# Edits to a Helical Minibinder at the Surface of a GatB/YqeY Domain-Containing Protein

## The starting design and its seat on the target

The target was a GatB/YqeY domain-containing protein, and the binder was a 94-residue minibinder. No binding was measured: every structure and every outcome described here was computed by a structure prediction model.

Target sequence: MSEIKMKLQNDLKNAMKTQDTFMRDVIRFLMSALKQIEVDERKELSDADIIKIIQKSLKQRDDASLAFKEAGRMDLYEKEMKEASILKAYLPEQLSDEALRAILSKHIQALGLSNMKEIGKLMGAVLSECEGVADGKRINAIAKELLA

Starting design: SEVAEILRELEEAIERDPDMSIAEARRILRLLDRIGSPRFIALVLRFLTLLEAREFRRRARRGGGDGEDDESLAELIQELEEVLRRLIARRRRR

Folding the sequences together gives this model.
């Protein structure tokens, strides 16, 4: 059984017990979305699958929060920030900058990369290894430093 | 254009019936999501505002006899927010 699904189930029970309706609604909606995907794809989602779904939601919520701020809807902006904070708690501990540099340096050496024109090649090579444990912006920034 | 006509018709329907059934509201939302035009962002945001006002009025009543399921309206609001996120994401990709 997925560790993330077990945590979600436990946190849902706690939110119901403490009558934390905001937390309950966030967790219920996520769990419902996960179940719909499992039905549609006829498979049980792994932790890696769930991490990808959460990261996609966080990206979309970041985009939406900016749009709400531009529209003057600060209430919606703040709600998105609060929901995003809850969802981030289900992502694994993120790689340190040192660990990420080591991974990127290893691939740079292995592929013989030497300049910024090749950053796409580097990003493609590390995507699966860093998935869920490092933000794409961080990976890109460190990659740029290493290939400069 | 067809998108502009649909936008006008749905805008009018939403304004004319602020107390429409949850089922009808969900059908409208699914249509907007299926078409997926970023031109709907303003309408969906306005729809969200109306549903939030409806939710606020529902909570101000002392268990009134509207017959609405509290969880159904909250679920609809969440679905609407998700559709809004998808429309915004599509705008950024174009």
């Amino acid at each position: 059984m997925s560790e993330i699904k077990m945590k979600l189930q436990n946190d849902l029970k706690n939110a119901m017990k403490t009558q934390d309706t905001f937390m309950r609604d966030v967790i219920r909606f996520l769990m419902s979305a996960l179940k719909q995907i499992e039905v549609d794809e006829r498979k049980e989602l792994s932790d890696a699958d769930i991490i990808k779904i959460i990261q996609k939601s966080l990206k979309q919520r970041d985009d939406a929060s900016l749009a709400f701020k531009e529209a003057g809807r600060m209430d919606l902006y703040e709600k998105e920030m609060k929901e995003a904070s809850i969802l981030k708690a289900y992502l694994p501990e993120q790689l340190s900058d040192e660990a990420l540099r080591a991974i990127l340096s290893k691939h740079i050496q292995a592929l013989g990369l030497s300049n910024m024109k090749e950053i796409g090649k580097l990003m493609g090579a590390v995507l699966s290894e860093c998935e869920g444990v490092a933000d794409g912006k961080r990976i890109n920034a460190i990659a740029k430093e290493l290939l400069a | 254009s067809e998108v502009a006509e649909i936008l006008r018709e749905l805008e009018e329907a939403i304004e004319r019936d602020p107390d429409m059934s949850i089922a009808e509201a969900r059908r409208i939302l699914r249509l907007l999501d299926r078409i997926g035009s970023p031109r709907f962002i303003a309408l969906v945001l306005r729809f969200l505002t109306l549903l939030e006002a409806r939710e606020f009025r529902r909570r101000a009543r002392r268990g009134g006899g509207d017959g609405e399921d509290d969880e159904s309206l909250a679920e609809l609001i969440q679905e609407l927010e998700e559709v809004l996120r998808r429309l915004i994401a599509r705008r950024r990709r174009r």

The starting binder met the target mainly through its helices 3 and 4. On helix 3, binder L48 packed against target L76, while T49 hydrogen-bonded to target R73 and E52 formed a salt bridge with it. Helix 4 made the longer contact. Its E71 paired with target R28, Q78 reached D25 and F29, E81 paired with K79, and E82 lay on F29. Further along, L84 packed on F68, R85 formed salt bridges with E80 and E83, I88 covered D63, A64 and A67, and R92 paired with D63. The target surface was therefore mixed, with greasy patches at F29, F68 and L76 set among charged residues of both signs.

Each candidate below was compared with the reference, meaning the best design up to that point.

## Helix 3 opposite R73 and L76

The first candidate combined L48→Y and E52→P. In the reference, L48 packed on target L76, and E52 held a salt bridge with R73 while sitting near the like-charged D75. With L48→Y and E52→P, the binder may well bind the target far less avidly, according to the prediction. The model found no dependable placement for either new side chain. A likely reason is that proline, which disrupts helices, was put into helix 3, though the larger tyrosine could also have contributed.

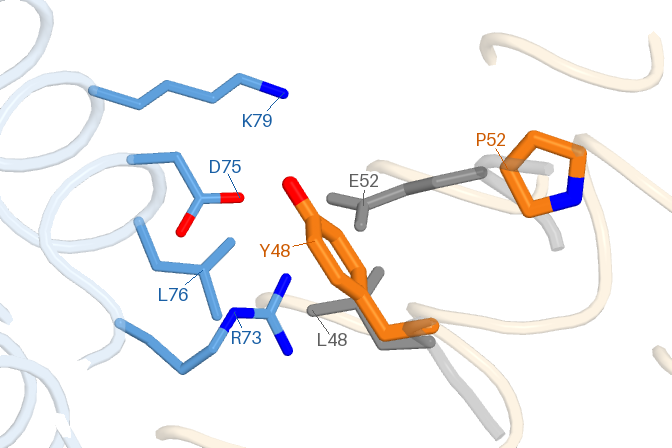
Close-up of L48→Y and E52→P with target residues R73, D75, L76 and K79; the old side chains are gray, the new ones orange and the target's residues blue. The close-ups each come from a single predicted structure, whose polar contacts are dashed; a bond that most other predictions lack is treated as absent in the text.

## Helix 4 and the F68 patch

The next candidate carried S37→N, E81→K and L84→I. S37, in a loop, had no steady contact with the target; E81 paired with target K79 but lay near the like-charged E83; L84 packed on F68. The S37→N, E81→K, L84→I variant was scored, and the predicted verdict was strongly detrimental. The interface could not be placed reliably. E81→K set a positive charge where the old residue had paired with a lysine, which probably hurt, but the three edits were not separated.

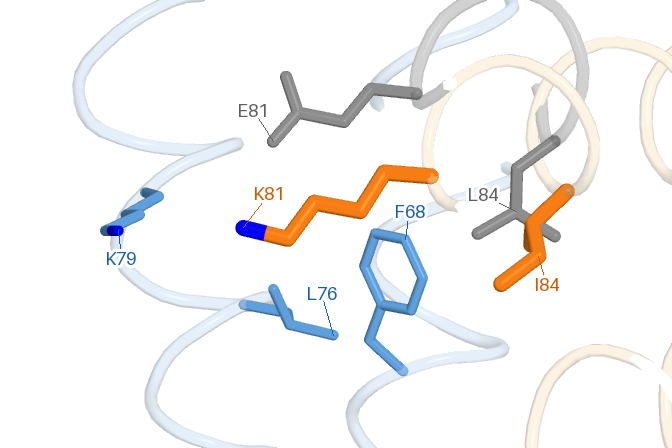
Close-up of E81→K and L84→I with target residues F68, L76 and K79.

L45→Y and I88→W came next, again on the starting design. L45 made only slight contact with target F68, A71, R73 and L76, whereas I88 packed on D63, A64 and A67. The thing to know about this pair is that it was predicted to weaken the interaction with the target greatly. Neither aromatic residue was given a trustworthy position. Both are much bulkier than what they replaced, so crowding is a reasonable inference.

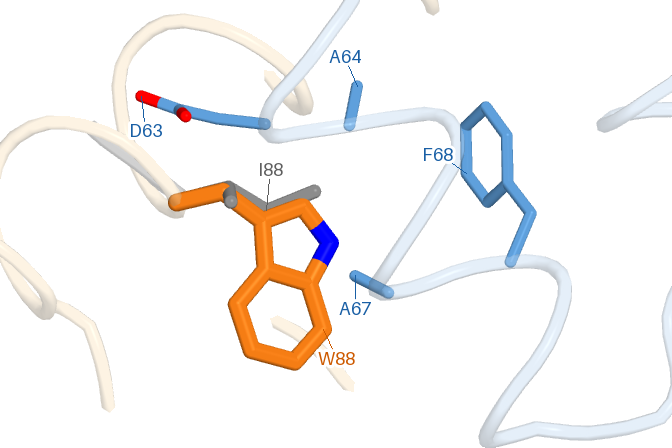
Close-up of I88→W, laid onto the earlier design's pose, with target residues D63, A64, A67 and F68.

## Charge around R73 and D75

The following candidate changed T49→D and E52→Q. T49 hydrogen-bonded to target R73; E52 formed a salt bridge with R73 and sat close to D75. If you make T49→D and E52→Q in this binder, predicted binding to the target goes up, and both edits were carried into the reference. D49 took over the salt bridge with R73, while Q52 made only light contact with L76 and K79. I88 also gained packing on F68. The likely benefit is that the pairing with R73 was kept while a negative charge near D75 was removed.

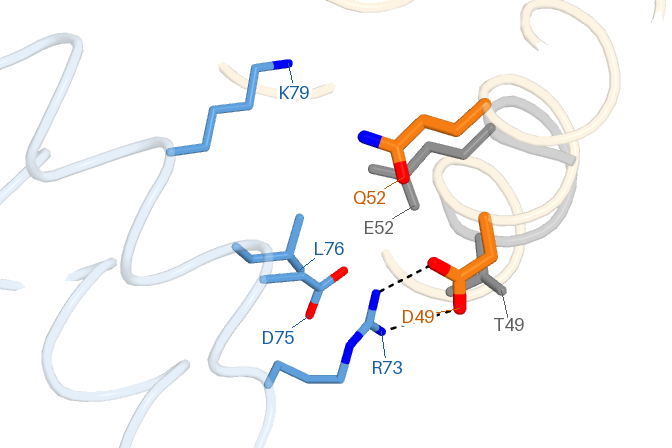
Close-up of T49→D and E52→Q with target residues R73, D75, L76 and K79.

## Along helix 4, from R28 to A67

I77→G and E79→F were then tried together. I77 only grazed target K79, and E79 only grazed F29. Summary line for I77→G with E79→F and predicted binding to the target: direction, steeply downward. No reliable interface was modelled. Glycine loosens helices, which may explain the loss better than the slight contacts that were given up, but the phenylalanine was not tested alone.

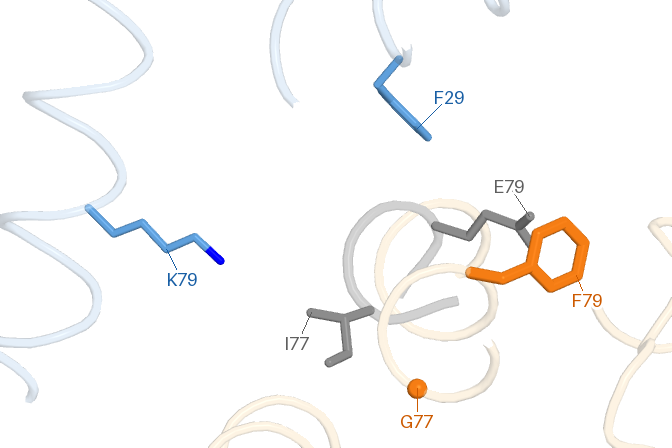
Close-up of I77→G and E79→F, laid onto the earlier design's pose, with target residues F29 and K79.

The next candidate paired E75→V with R85→Q. E75 had no steady target contact, while R85 packed on target R61 despite the shared charge and formed salt bridges with E80 and E83. With E75→V and R85→Q, the binder may well bind the target much less avidly, on the model's prediction. The binding pose was left uncertain. Glutamine is uncharged and cannot form R85's salt bridges, a plausible cause of the drop.

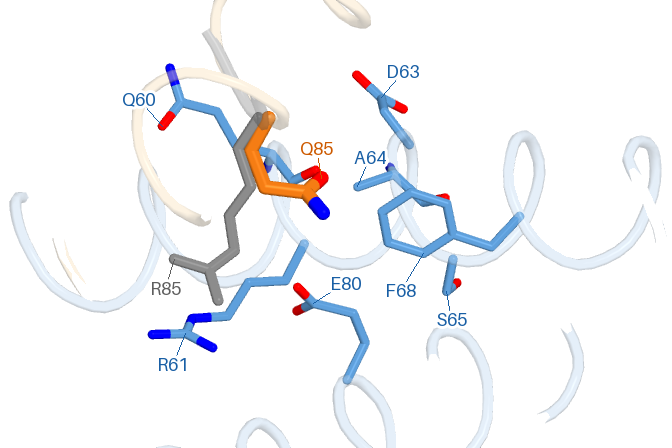
Close-up of R85→Q, laid onto the earlier design's pose, with target residues Q60, R61, D63, A64, S65, F68 and E80.

E71→K and I88→V followed. E71 formed a salt bridge with target R28, and I88 packed on D63, A64, A67 and F68. Scored together, E71→K and I88→V drew a predicted verdict of severely detrimental. K71 kept only a faint contact with R28, and V88 no longer packed on F68. The pair thus put like charge beside R28 and shortened a greasy side chain, and either change may have contributed.

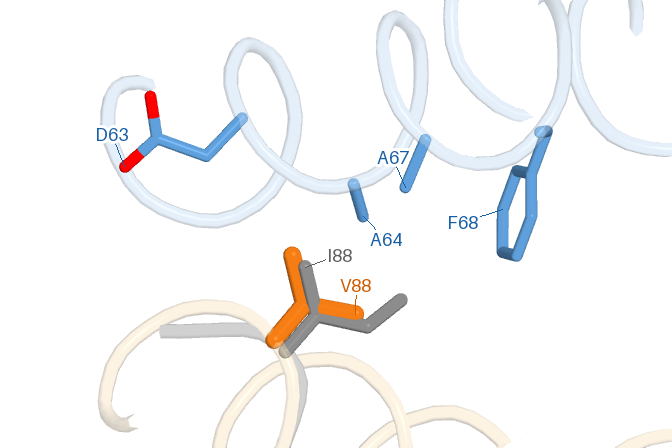
Close-up of I88→V with target residues D63, A64, A67 and F68.

L84→I and R85→Y were the next pair. L84 packed on target F68; R85 packed on R61 and paired with E80 and E83. The thing to know about L84→I with R85→Y is that it was predicted to weaken the interaction with the target severely. The model could not settle where the binder sat. Tyrosine offers size but no positive charge for the two glutamates, so the lost pairing is again a likely factor.

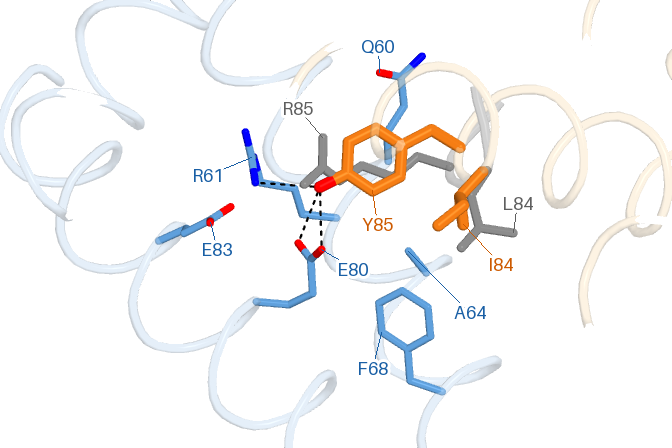
Close-up of L84→I and R85→Y with target residues Q60, R61, A64, F68, E80 and E83.

The candidate after that cut two side chains short, with Q78→A and R85→A. Q78 hydrogen-bonded to the backbone of target D25 and packed on D25 and F29; R85 had the contacts already described. If you make Q78→A and R85→A in this binder, predicted binding to the target goes down by a wide margin. No firm pose emerged. Alanine can replace neither the polar group of Q78 nor the charge of R85, though the two losses cannot be told apart.

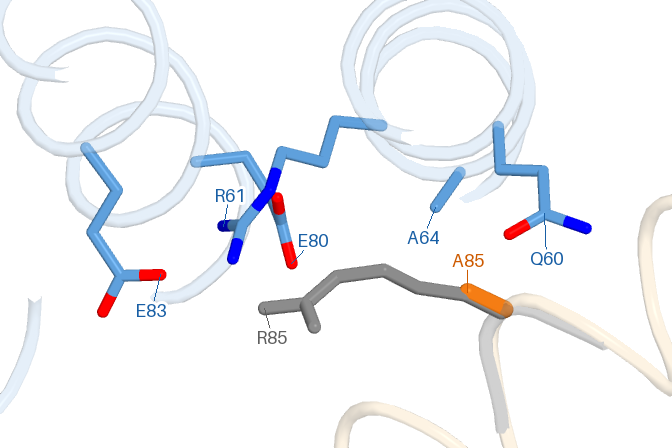
Close-up of R85→A, laid onto the earlier design's pose, with target residues Q60, R61, A64, E80 and E83.

## F68, R24 and R28

L45→I, E71→L and E75→D were combined next. L45 lightly touched target F68, R73 and L76; E71 paired with R28; E75 had no steady contact. Summary line for L45→I, E71→L and E75→D and predicted binding to the target: direction, upward. All three joined the reference. I45 now packed on F68, L71 lay against R24 and R28, and D75 took up the salt bridge with R28. Elsewhere, Q78 exchanged its bond to D25 for one to E83, and R85 lost its pairing with E83. The gain may reflect added greasy contact with the charge pairing at R28 retained.

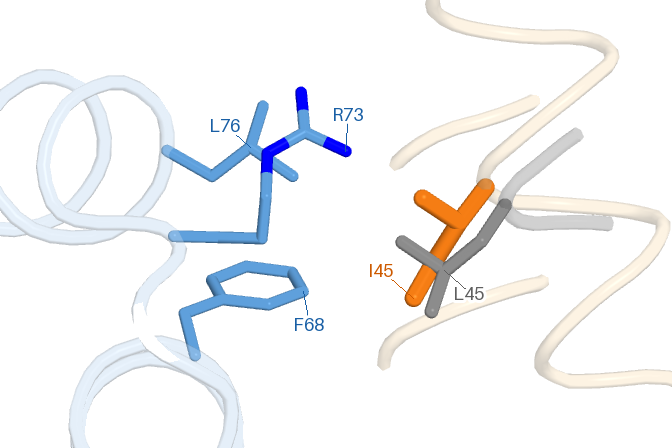
Close-up of L45→I with target residues F68, R73 and L76.

## The far end of helix 4, near D63

The next candidate made E82→D and R92→L. E82 packed on target F29, and R92 both packed on D63 and paired with it. With E82→D and R92→L, the binder may well bind the target more avidly, by the model's estimate, and both edits were kept. D82 still packed on F29. L92 still packed on D63 but gave up the salt bridge, while R85 regained its pairing with E83. That recovery may have helped, but the contacts do not fully explain the gain.

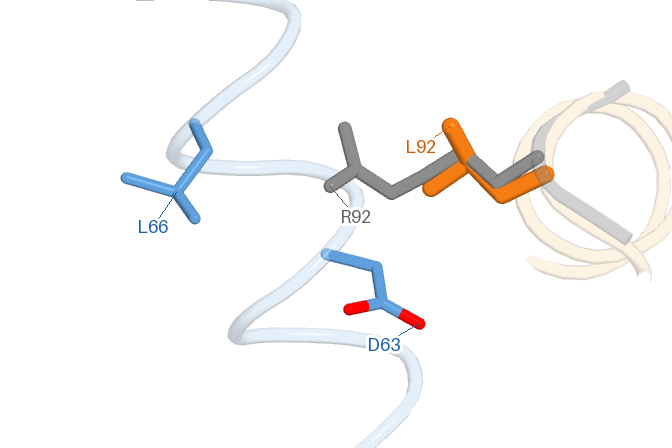
Close-up of R92→L with target residues D63 and L66.

Three arginines of the new reference were then replaced, through R85→Y, R86→T and R91→L. R85 packed on target Q60, R61 and E80 and paired with E80 and E83; R86 brushed Q60, and R91 brushed A67. The R85→Y, R86→T, R91→L variant was scored, with a predicted verdict of heavily detrimental. Its placement on the target was unreliable. Loss of the positive charge at 85 is the likeliest cause visible in the contacts.

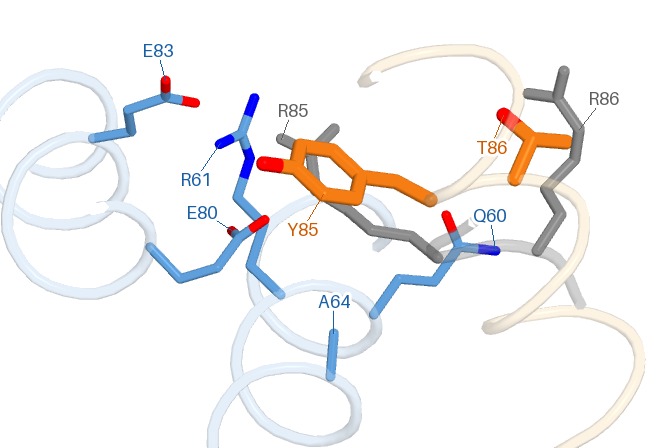
Close-up of R85→Y and R86→T, laid onto the earlier design's pose, with target residues Q60, R61, A64, E80 and E83.

## R28, K79 and E83

L71→K and E81→S came next. L71 packed on target R24 and R28; E81 packed on and paired with K79, near the like-charged E83. The thing to know about L71→K with E81→S is that it was predicted to leave the interaction with the target about as it was, so the reference was not changed. K71 still packed on R28 but not R24, and S81 barely met K79. The contacts do not show why these losses cost so little.

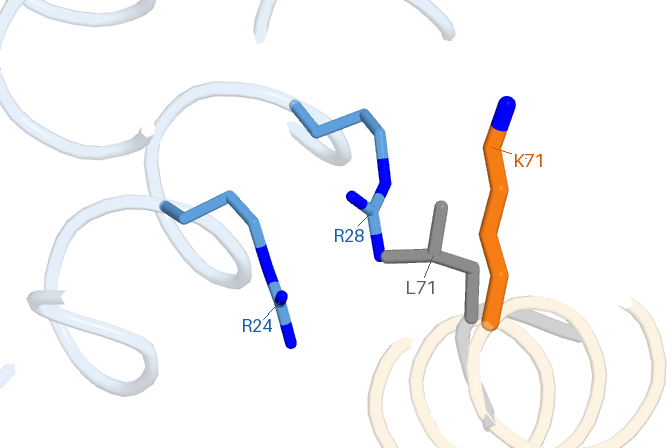
Close-up of L71→K with target residues R24 and R28.

Another candidate joined D66→E, Q78→L and E81→K. D66, in a loop, had no steady target contact; Q78 packed on D25 and F29 and hydrogen-bonded to E83; E81 paired with K79. If you make D66→E, Q78→L and E81→K in this binder, predicted binding to the target drops sharply. The binder settled in a different pose, where L78 packed only on D25 and neither E66 nor K81 had a steady contact. Leucine cannot replace glutamine's side-chain hydrogen bond, which may be part of the reason.

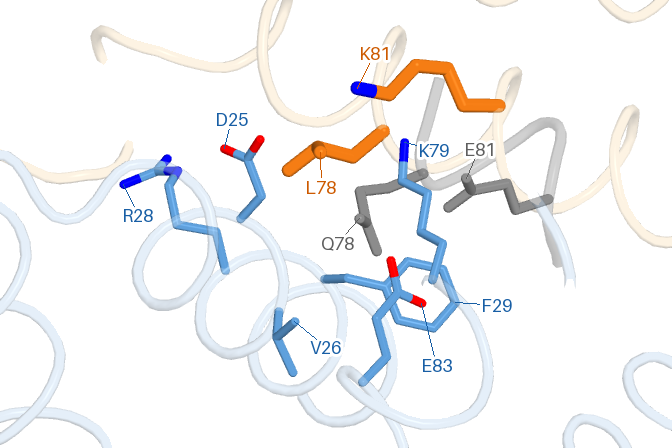
Close-up of Q78→L and E81→K with target residues D25, V26, R28, F29, K79 and E83.

R59→L, Q78→K and E81→D were tried on the same reference. R59 hydrogen-bonded to target T21 near the like-charged R24, while Q78 and E81 had the contacts just described. Summary line for R59→L, Q78→K and E81→D and predicted binding to the target: direction, far downward. L59 lost its steady contact. K78 kept its packing and paired with E83, but sat near K79; D81 lost K79 and faced E80 and E83. The new like-charge proximities probably hurt, alongside the lost bond to T21.

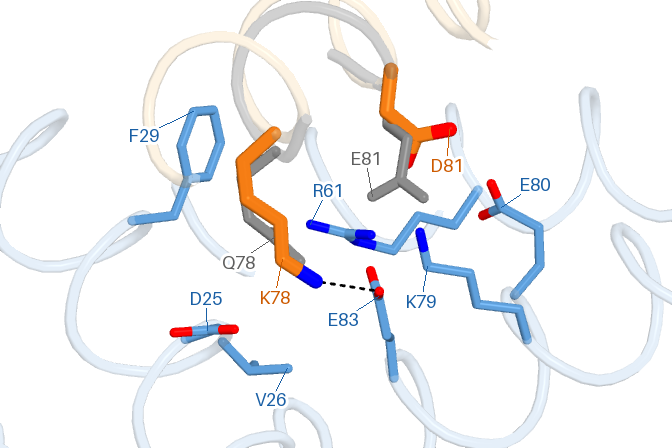
Close-up of Q78→K and E81→D with target residues D25, V26, F29, R61, K79, E80 and E83.

## What this target wants from a binder

The best design overall was the reference carrying L45→I, T49→D, E52→Q, E71→L, E75→D, E82→D and R92→L, and it was predicted to be far better than the start.

Final design: SEVAEILRELEEAIERDPDMSIAEARRILRLLDRIGSPRFIALVIRFLDLLQAREFRRRARRGGGDGEDDLSLADLIQELEDVLRRLIARRLRR

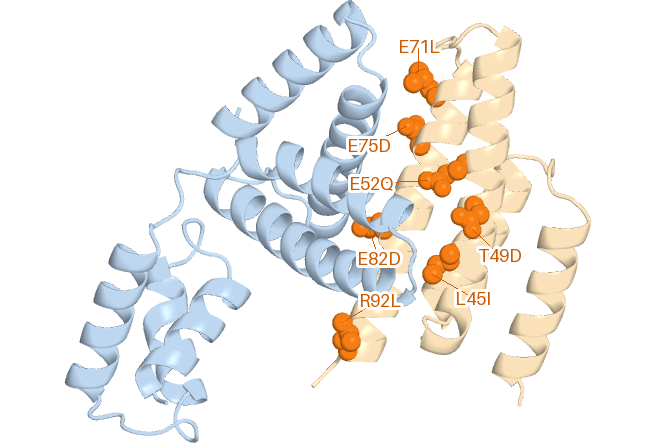
The whole final complex, with the target in pale blue, the binder in pale orange and the side chains that differ from the start as orange spheres.

The predictions favor a greasy core with matched charges around it. Binder positions 45, 84 and 88 meet target F68, and 88 also covers A64 and A67. Isoleucine at 45, leucine at 84 and isoleucine at 88 suited these spots; every candidate that altered 84 or 88 fared far worse, though always with other edits present.

Position 85 favors arginine, which pairs with target E80 and E83. Glutamine, alanine and tyrosine all appeared in much poorer candidates, never alone. An acid at 49 suits R73, and an acid at 75 suits R28. Position 71 is more forgiving: leucine was favored in combination, and lysine was tolerated in the later reference.

Glutamine at 78, beside D25, F29 and E83, is best kept, since alanine, leucine and lysine all came with large losses. At 81, glutamate pairs with K79, yet serine was tolerated alongside lysine at 71; lysine and aspartate appeared only in far worse candidates. Leucine at 92 was acceptable against D63 despite the lost salt bridge.

What to avoid, on these predictions, is like charge facing the target's charged residues, bulky aromatics in the greasy patch, and proline or glycine within the contacting helices. Because edits were tested in groups, each of these lessons remains a computed tendency, not an isolated effect.